Q: A tryptophan at the end of a target helix lies beside a glutamate, a leucine and a proline. It belongs to a THUMP domain-containing protein from Bacillota, here paired with a 66-residue minibinder.

Target: MSELQLIATSAFGIESVVARELKWLGYGDQQVENGKVTFAGDEEAICRANIWLRTADRVLVKMGEFDALTFDELFEGTKALPWDEWLPEDAEFPVNGKSVDSKLASVPDCQAIVKKAIVEKMKQRYKRQWFEESGPLYRIEVSLLKDRATLAIDTSP

Starting binder: GKKHRKKKEEFEKLYKRLEKIFVEEKKKHYGSGGYSFDESKPKKEFKKYFKKFAHIFKYIFKKKKN

A model of the two together, with the target as the first chain:
Amino acid sequence: MSELQLIATSAFGIESVVARELKWLGYGDQQVENGKVTFAGDEEAICRANIWLRTADRVLVKMGEFDALTFDELFEGTKALPWDEWLPEDAEFPVNGKSVDSKLASVPDCQAIVKKAIVEKMKQRYKRQWFEESGPLYRIEVSLLKDRATLAIDTSP
Amino acid sequence: GKKHRKKKEEFEKLYKRLEKIFVEEKKKHYGSGGYSFDESKPKKEFKKYFKKFAHIFKYIFKKKKN
């Protein structure tokens, strides 16, 4: 049975509390890092985590991660992910980003490159020149840490 | 058509399954032991949440079945 990688984000210093709450929910396969706990789950886990995790800020579905030292690498790595399967044609998908200890330091530029890559991927499926973004909101997160990019979709209420 | 009815039934089953989980988790972690838990509020809350992310839940569910 295939499972998703999920991320529970947290404030610095309380990751262990989030990890303990996840363990209580039955999600012991986890990786604790600064500001986040990554764990495996399915659609039920998304619901449980969003209700139960009182100490987590957001619950995200991890789309992928890859090294990105240049904007071309960020674009191609992002475009390779299956956005066209996860996002409906009418999705509104603003990109929020952060960059820490990375060569790609301009957050606005990273956000723009990720947005462009997602649009290019969506074009492959929906055969449109541009997307109206008139439908449901799917916040996209891009995080660069020590030149490693993580892309995720926010599932928080 | 018959294909549309089957997809509608699968969608309704997914909705009800996730709704049950959402309501039961709300009851389990926020309900008081000595009082009846009012399920109407978490059901309304779940309806809003599911509508927002319905495409994602349907995609995950279909992928899990295959």

How do they meet?

A: The binder's first helix lies along the target helix bearing Glu44, Arg48 and Ile51. Its second reaches that tryptophan, target Trp86, and the loops carrying Tyr138 and Thr155. All structures and binding effects here are computed, with no laboratory measurement.

Q: What do Lys52→Gln and Phe53→Asn do in the binder's second helix? Lys52 sits near the target's like-charged Arg139, while Phe53 rests against Tyr138, Asp154 and Thr155.

A: Predicted binding is greatly reduced, and no reliable placement emerges. Losing the ring may outweigh any relief of repulsion, but the changes cannot be separated.

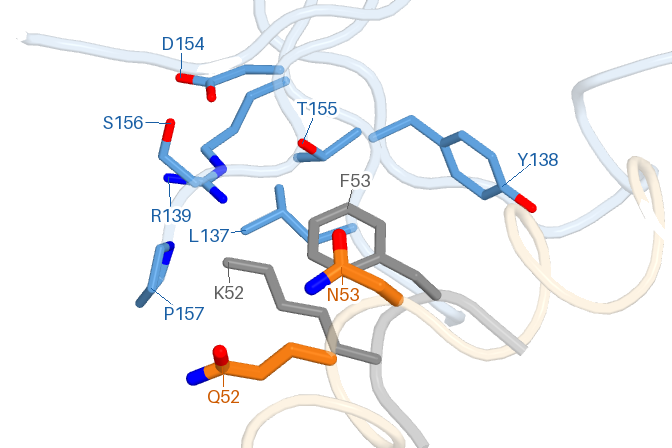
Phe53→Asn and Lys52→Gln near target Tyr138, Arg139 and Thr155, with old side chains gray, new ones orange and target residues blue. These views use one predicted model apiece and draw its polar contacts as dashes; the description keeps to bonds found in a majority of the models.

Q: Binder Tyr49 hydrogen-bonds to target Asn50 and the Thr155 backbone, and touches Pro157. How does Tyr49→Phe fare?

A: Predicted affinity falls. The ring still meets Pro157, but both hydrogen bonds vanish with the hydroxyl, which probably explains the loss.

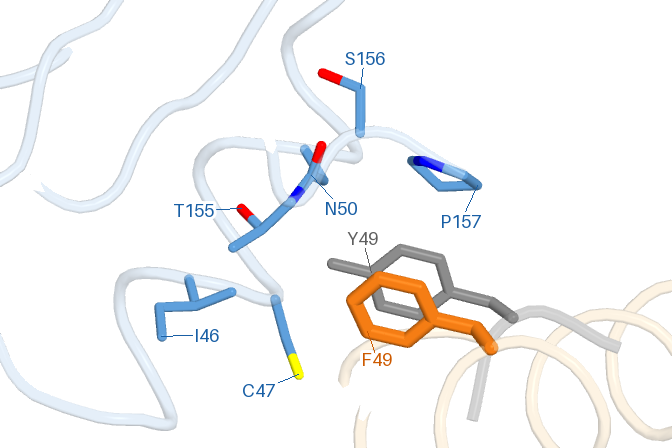
Tyr49→Phe beside target Asn50, Thr155 and Pro157.

Q: And Phe61→Asn, where the binder's ring only grazes target Glu43?

A: Predicted binding is essentially unchanged. Asparagine is just as peripheral, so the ring seems to contribute little in this design.

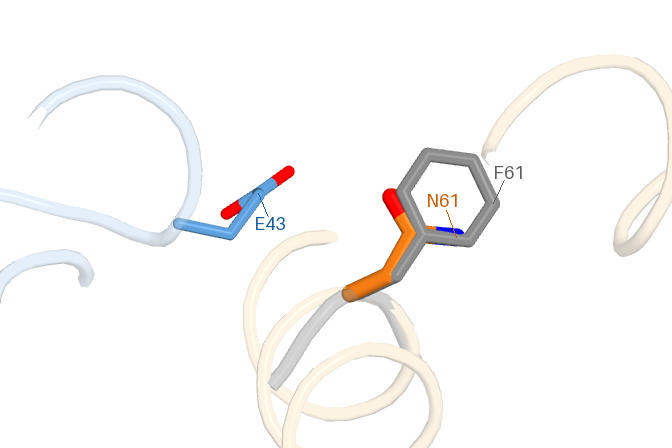
Phe61→Asn near target Glu43.

Q: Suppose Ile56→Tyr, Ile60→Leu and Phe61→His come together. Binder Ile56 contacts target Trp86 and Tyr138, Ile60 contacts Leu4, Glu43 and Trp86, and Phe61 skims Glu43.

A: The variant ranks far worse, without a dependable pose. Tyrosine could crowd the space between the target's rings, though the other changes may contribute.

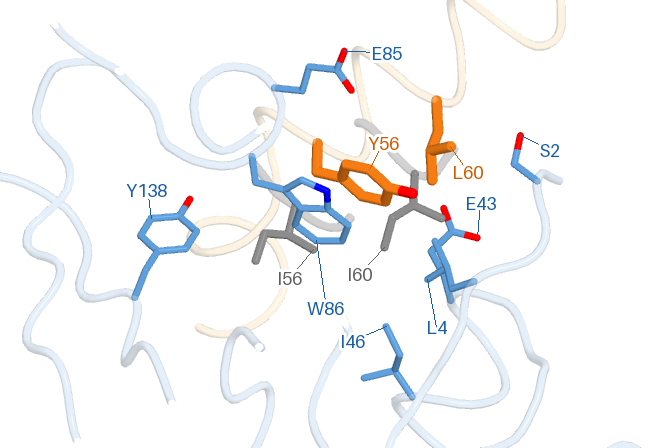
Ile56→Tyr and Ile60→Leu among target Leu4, Glu43, Trp86 and Tyr138.

Q: What about Phe22→Trp, Tyr59→Gln and Ile60→Ala? In the first helix, Phe22 touches target Ile51. In the second, Tyr59 hydrogen-bonds to Glu85 and lies against it and Trp86, while Ile60 meets Leu4, Glu43 and Trp86.

A: Predicted binding is improved, and all three carry into the running best. Trp22 covers target Cys47 as well as Ile51, Gln59 bonds to the Glu85 backbone, and Ala60 keeps Leu4 and Glu43. Binder Ile56, Phe61 and Lys63 gain packing against target Ile153, Glu43 and Trp86, respectively. Smaller side chains may let the second helix settle closer, but no single change can be credited.

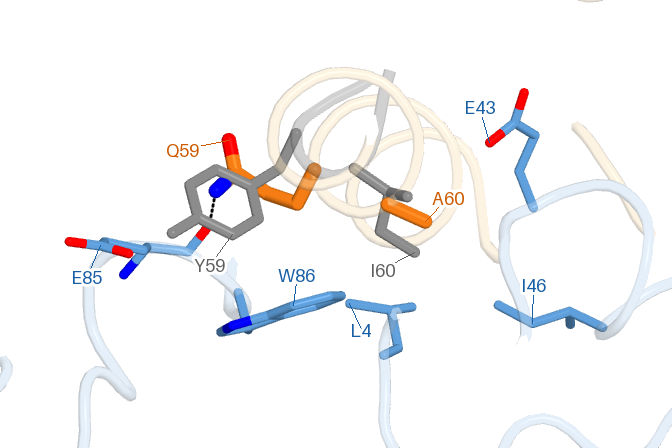
Ile60→Ala and Tyr59→Gln near target Leu4, Glu43, Glu85 and Trp86.

Q: Lys26, in the binder's first helix, leans on target Ile51. What follows from Lys26→Gln?

A: Predicted affinity holds about level. Glutamine still touches Ile51, suggesting the charge is dispensable. Binder His55 loses its contact with target Trp86, and Lys63 its salt bridge to Glu85, at no evident cost.

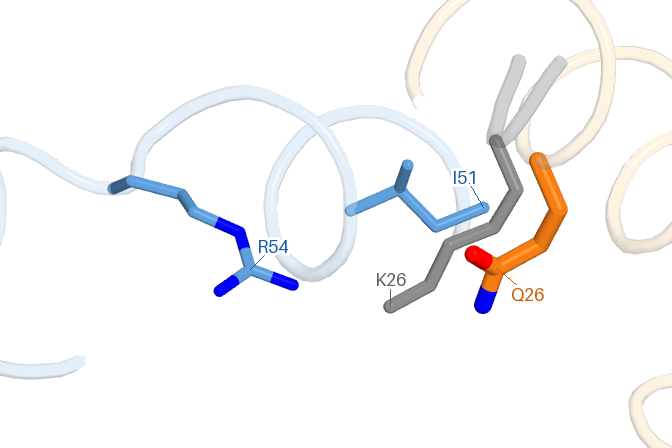
Lys26→Gln beside target Ile51 and Arg54.

Q: How do Arg17→Glu, Phe53→Ala and Lys64→Phe compare? Binder Arg17 forms salt bridges with target Glu43 and Glu44, Lys64 with Asp42 and Glu43, and Phe53 lies against Tyr138, Asp154 and Thr155.

A: This variant is far inferior by the score, and its position is uncertain. Placing an acid against acids, removing another positive charge and stripping away a ring are all plausible causes.

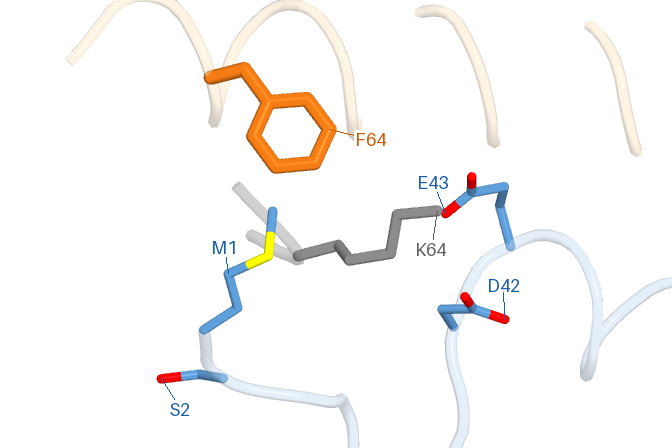
Lys64→Phe near target Asp42 and Glu43, overlaid on the earlier design's pose.

Q: And Arg17→Lys with His29→Phe? Binder Arg17 pairs with those same glutamates, while His29, further along the first helix, touches target Ile51 and Trp52.

A: Predicted affinity is much lower, with no trustworthy arrangement. The charge is preserved, so arginine's geometry or histidine's polarity may matter, but neither is tested alone.

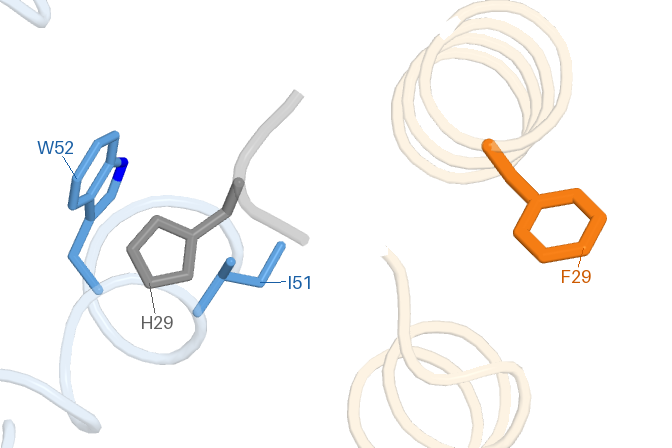
His29→Phe by target Ile51 and Trp52, superimposed on the earlier design's pose.

Q: Binder Glu25 lies against target Arg48 and Ile51, forming a salt bridge with the arginine. What does Glu25→Tyr do?

A: Predicted affinity falls sharply, and the binder finds no convincing position. Tyrosine removes the charge pair and adds bulk, either of which could unsettle the first helix.

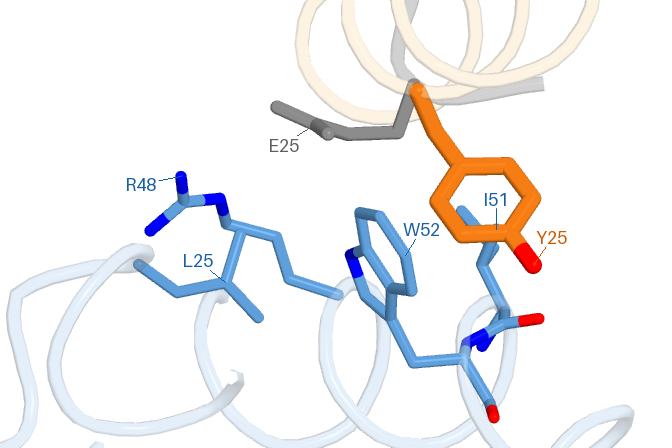
Glu25→Tyr near target Arg48, Ile51 and Trp52, placed on the earlier design's pose.

Q: Near the binder's end, Lys64 pairs with target Asp42 and Glu43. What about Lys64→Ser?

A: It ranks about the same. Serine hydrogen-bonds to Glu43, and the salt bridges appear to be expendable.

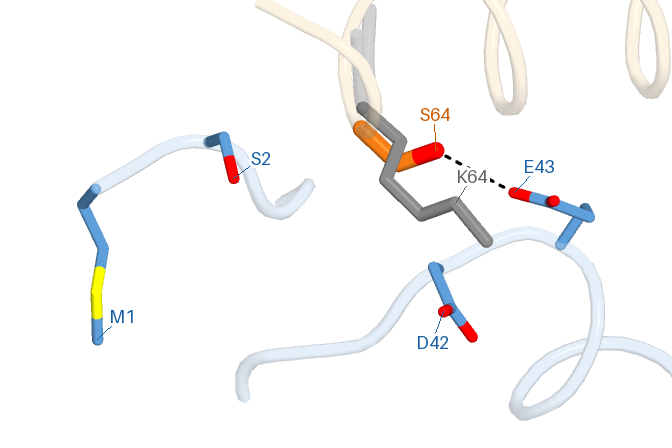
Lys64→Ser beside target Asp42 and Glu43.

Q: What happens with Phe46→Tyr and Lys63→Phe in the second helix? Phe46 brushes target Cys47, while Lys63 contacts Leu4 and Trp86 and forms a salt bridge with Glu85.

A: Predicted binding is heavily reduced, leaving the pose unresolved. The added hydroxyl or the rigid new ring might fit poorly, but the earlier contacts do not say which.

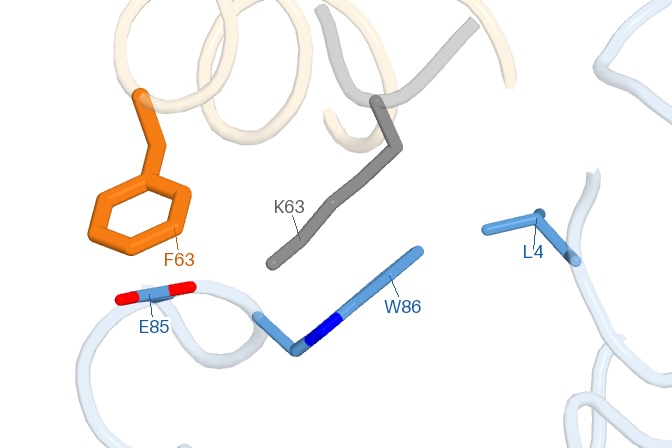
Lys63→Phe near target Leu4, Glu85 and Trp86, shown on the earlier design's pose.

Q: How does Phe53→Asp do alone, replacing the binder's ring against target Tyr138, Asp154 and Thr155?

A: It ranks worse. Aspartate gains a salt bridge to target Arg139, and binder Lys52 bonds to the Ser156 backbone. However, the ring's packing disappears, and binder His55, Ile56 and Phe57 lose touch with target Trp86, Ile153 and Glu43, respectively. The polar gains apparently cannot replace that packing.

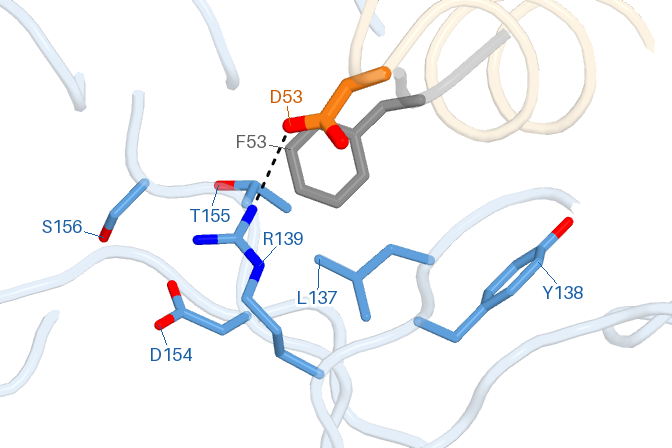
Phe53→Asp among target Tyr138, Arg139, Asp154 and Thr155.

Q: Consider His55→Lys, Gln59→Met and Phe61→Asn. Binder His55 and Gln59 both hydrogen-bond to the target's Glu85 backbone and touch Trp86. His55 also meets Leu87 and Pro88, and Phe61 now rests on Glu43.

A: Predicted affinity is far lower, and no clear pose forms. Disrupting the backbone bonds is a possible cause. Asn61 was tolerated earlier, though in a different design.

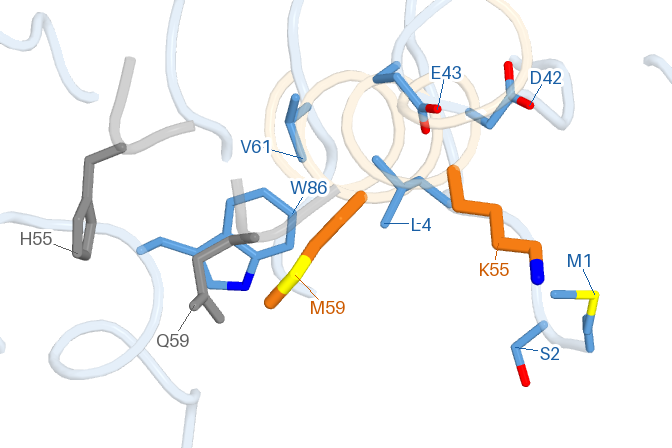
His55→Lys and Gln59→Met with target Leu4, Glu43 and Trp86, overlaid on the earlier design's pose.

Q: What if Lys64→Leu replaces the binder's charged partner for target Asp42 and Glu43?

A: Predicted binding is effectively unchanged. Leucine still touches Asp42, while binder Phe57 loses contact with Glu43. As with serine, the charge seems optional.

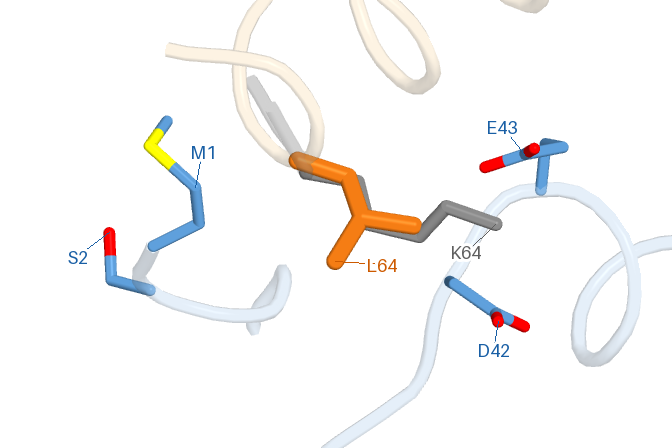
Lys64→Leu next to target Asp42 and Glu43.

Q: And Lys26→Met, Ile56→Val and Phe57→Gln? Binder Lys26 meets target Ile51, Ile56 meets Trp86, Tyr138 and Ile153, and Phe57 covers Glu43, Ile46 and Cys47.

A: The combination ranks much worse and has no credible placement. Trimming Ile56 and making position 57 polar probably weaken the hydrophobic center, although methionine's part is unknown.

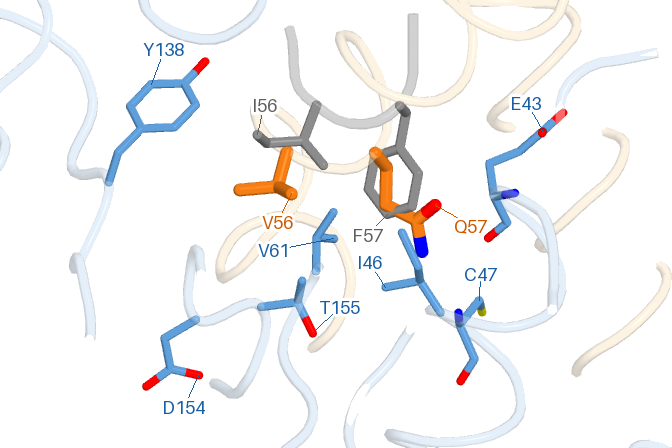
Ile56→Val and Phe57→Gln near target Ile46, Cys47 and Tyr138.

Q: What does Lys26→Ala do to the binder, given the lysine's contact with target Ile51?

A: Predicted affinity rises, making this the running best. Alanine hardly reaches Ile51, and binder His55, Phe57 and Lys63 lose contacts with target Trp86, Glu43 and Glu85, respectively. The contacts do not explain the gain. Since glutamine made no difference, small size or alanine's preference for helices may matter more than losing the charge.

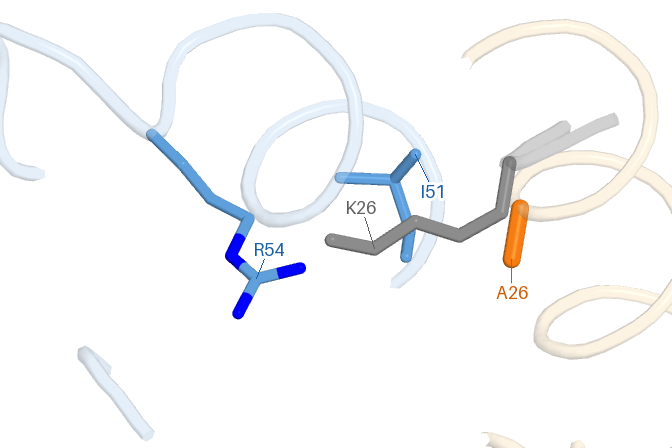
Lys26→Ala near target Ile51 and Arg54.

Q: How about Tyr49→Phe with Lys64→Gln? Binder Tyr49 still bonds to target Asn50 and the Thr155 backbone, and Lys64 pairs with Asp42 and Glu43.

A: The variant is inferior by the score. Phe49 touches Asn50 and Pro157 without hydrogen bonds, Gln64 only skirts the acids, and binder Leu14 leaves target Glu43. The missing hydroxyl is the likelier cause, since that change also lowered predicted affinity alone.

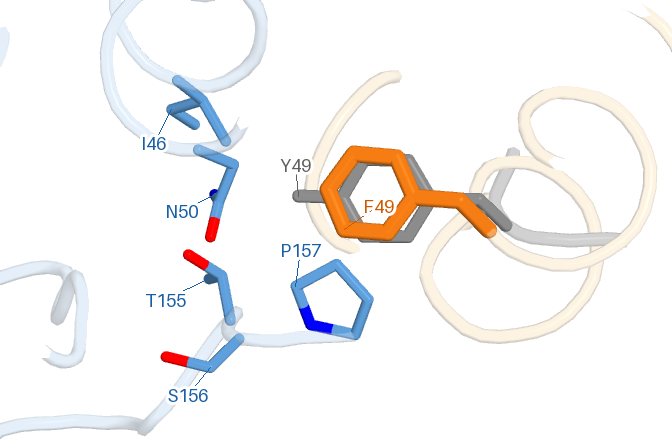
Tyr49→Phe by target Asn50, Thr155 and Pro157.

Q: What comes of Tyr35→Asn and Lys63→Ile? Tyr35, in the binder's loop, has no consistent target contact, while Lys63 lies against target Leu4 and Trp86.

A: Predicted affinity is higher, and both changes are kept. Ile63 contacts Ser2, Leu4 and Trp86, and binder Tyr30 now reaches target Arg54. Asn35 still has no stable partner. Isoleucine plausibly suits this hydrophobic patch, but the loop change could also contribute.

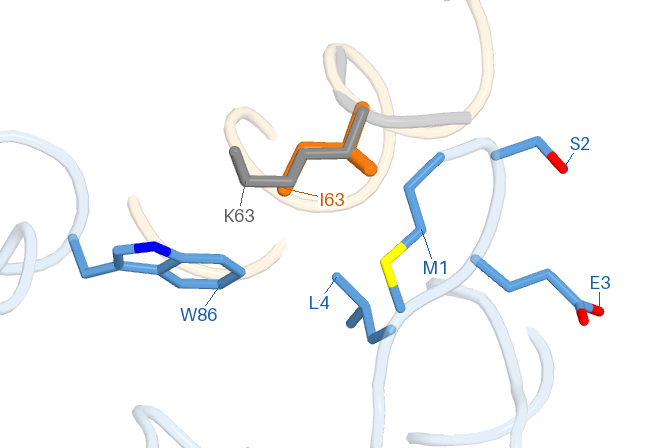
Lys63→Ile among target Ser2, Leu4 and Trp86.

Q: Which design ranks best overall?

A: That last variant, which ranks far better than the start and has a confidently predicted interface. It carries Phe22→Trp, Lys26→Ala, Tyr35→Asn, Tyr59→Gln, Ile60→Ala and Lys63→Ile.

Final binder: GKKHRKKKEEFEKLYKRLEKIWVEEAKKHYGSGGNSFDESKPKKEFKKYFKKFAHIFKQAFKIKKN

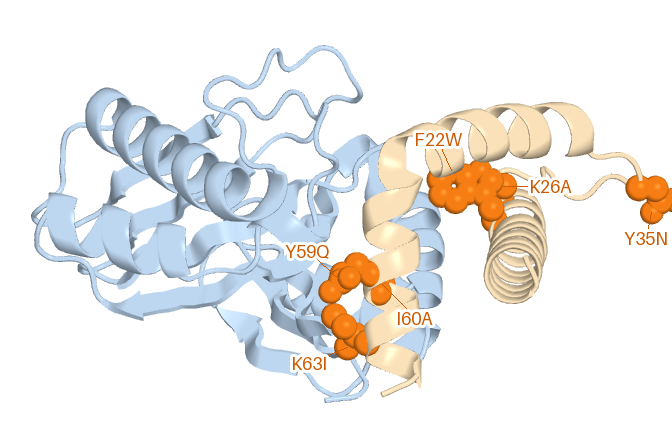
The final complex, with the target pale blue, the binder pale orange and side chains that differ from the start as orange spheres.

Q: What does this target want from a binder?

A: The predictions favor hydrophobic packing flanked by well-placed polar groups. Single changes give the clearest support: binder Glu25 against target Arg48, the Tyr49 hydroxyl toward Asn50 and Thr155, the Phe53 ring against Tyr138, and a small alanine at binder position 26.

Grouped changes give weaker support for the rest. They favor Arg17 facing the target's Glu43 and Glu44, Trp22 over Cys47 and Ile51, and Phe57 over Ile46 and Cys47. Around target Trp86 and Leu4, they favor aliphatic Ile56 and Ile63, small Ala60, and Gln59 bonding to Glu85. Binder position 64 tolerates serine or leucine.

The predictions argue against tyrosine at binder position 25, removing the hydroxyl at 49, and trading the ring at 53 for an acid, even one that gains a salt bridge. Less certainly, they discourage aromatic side chains at 56 and 63 and a polar one at 57.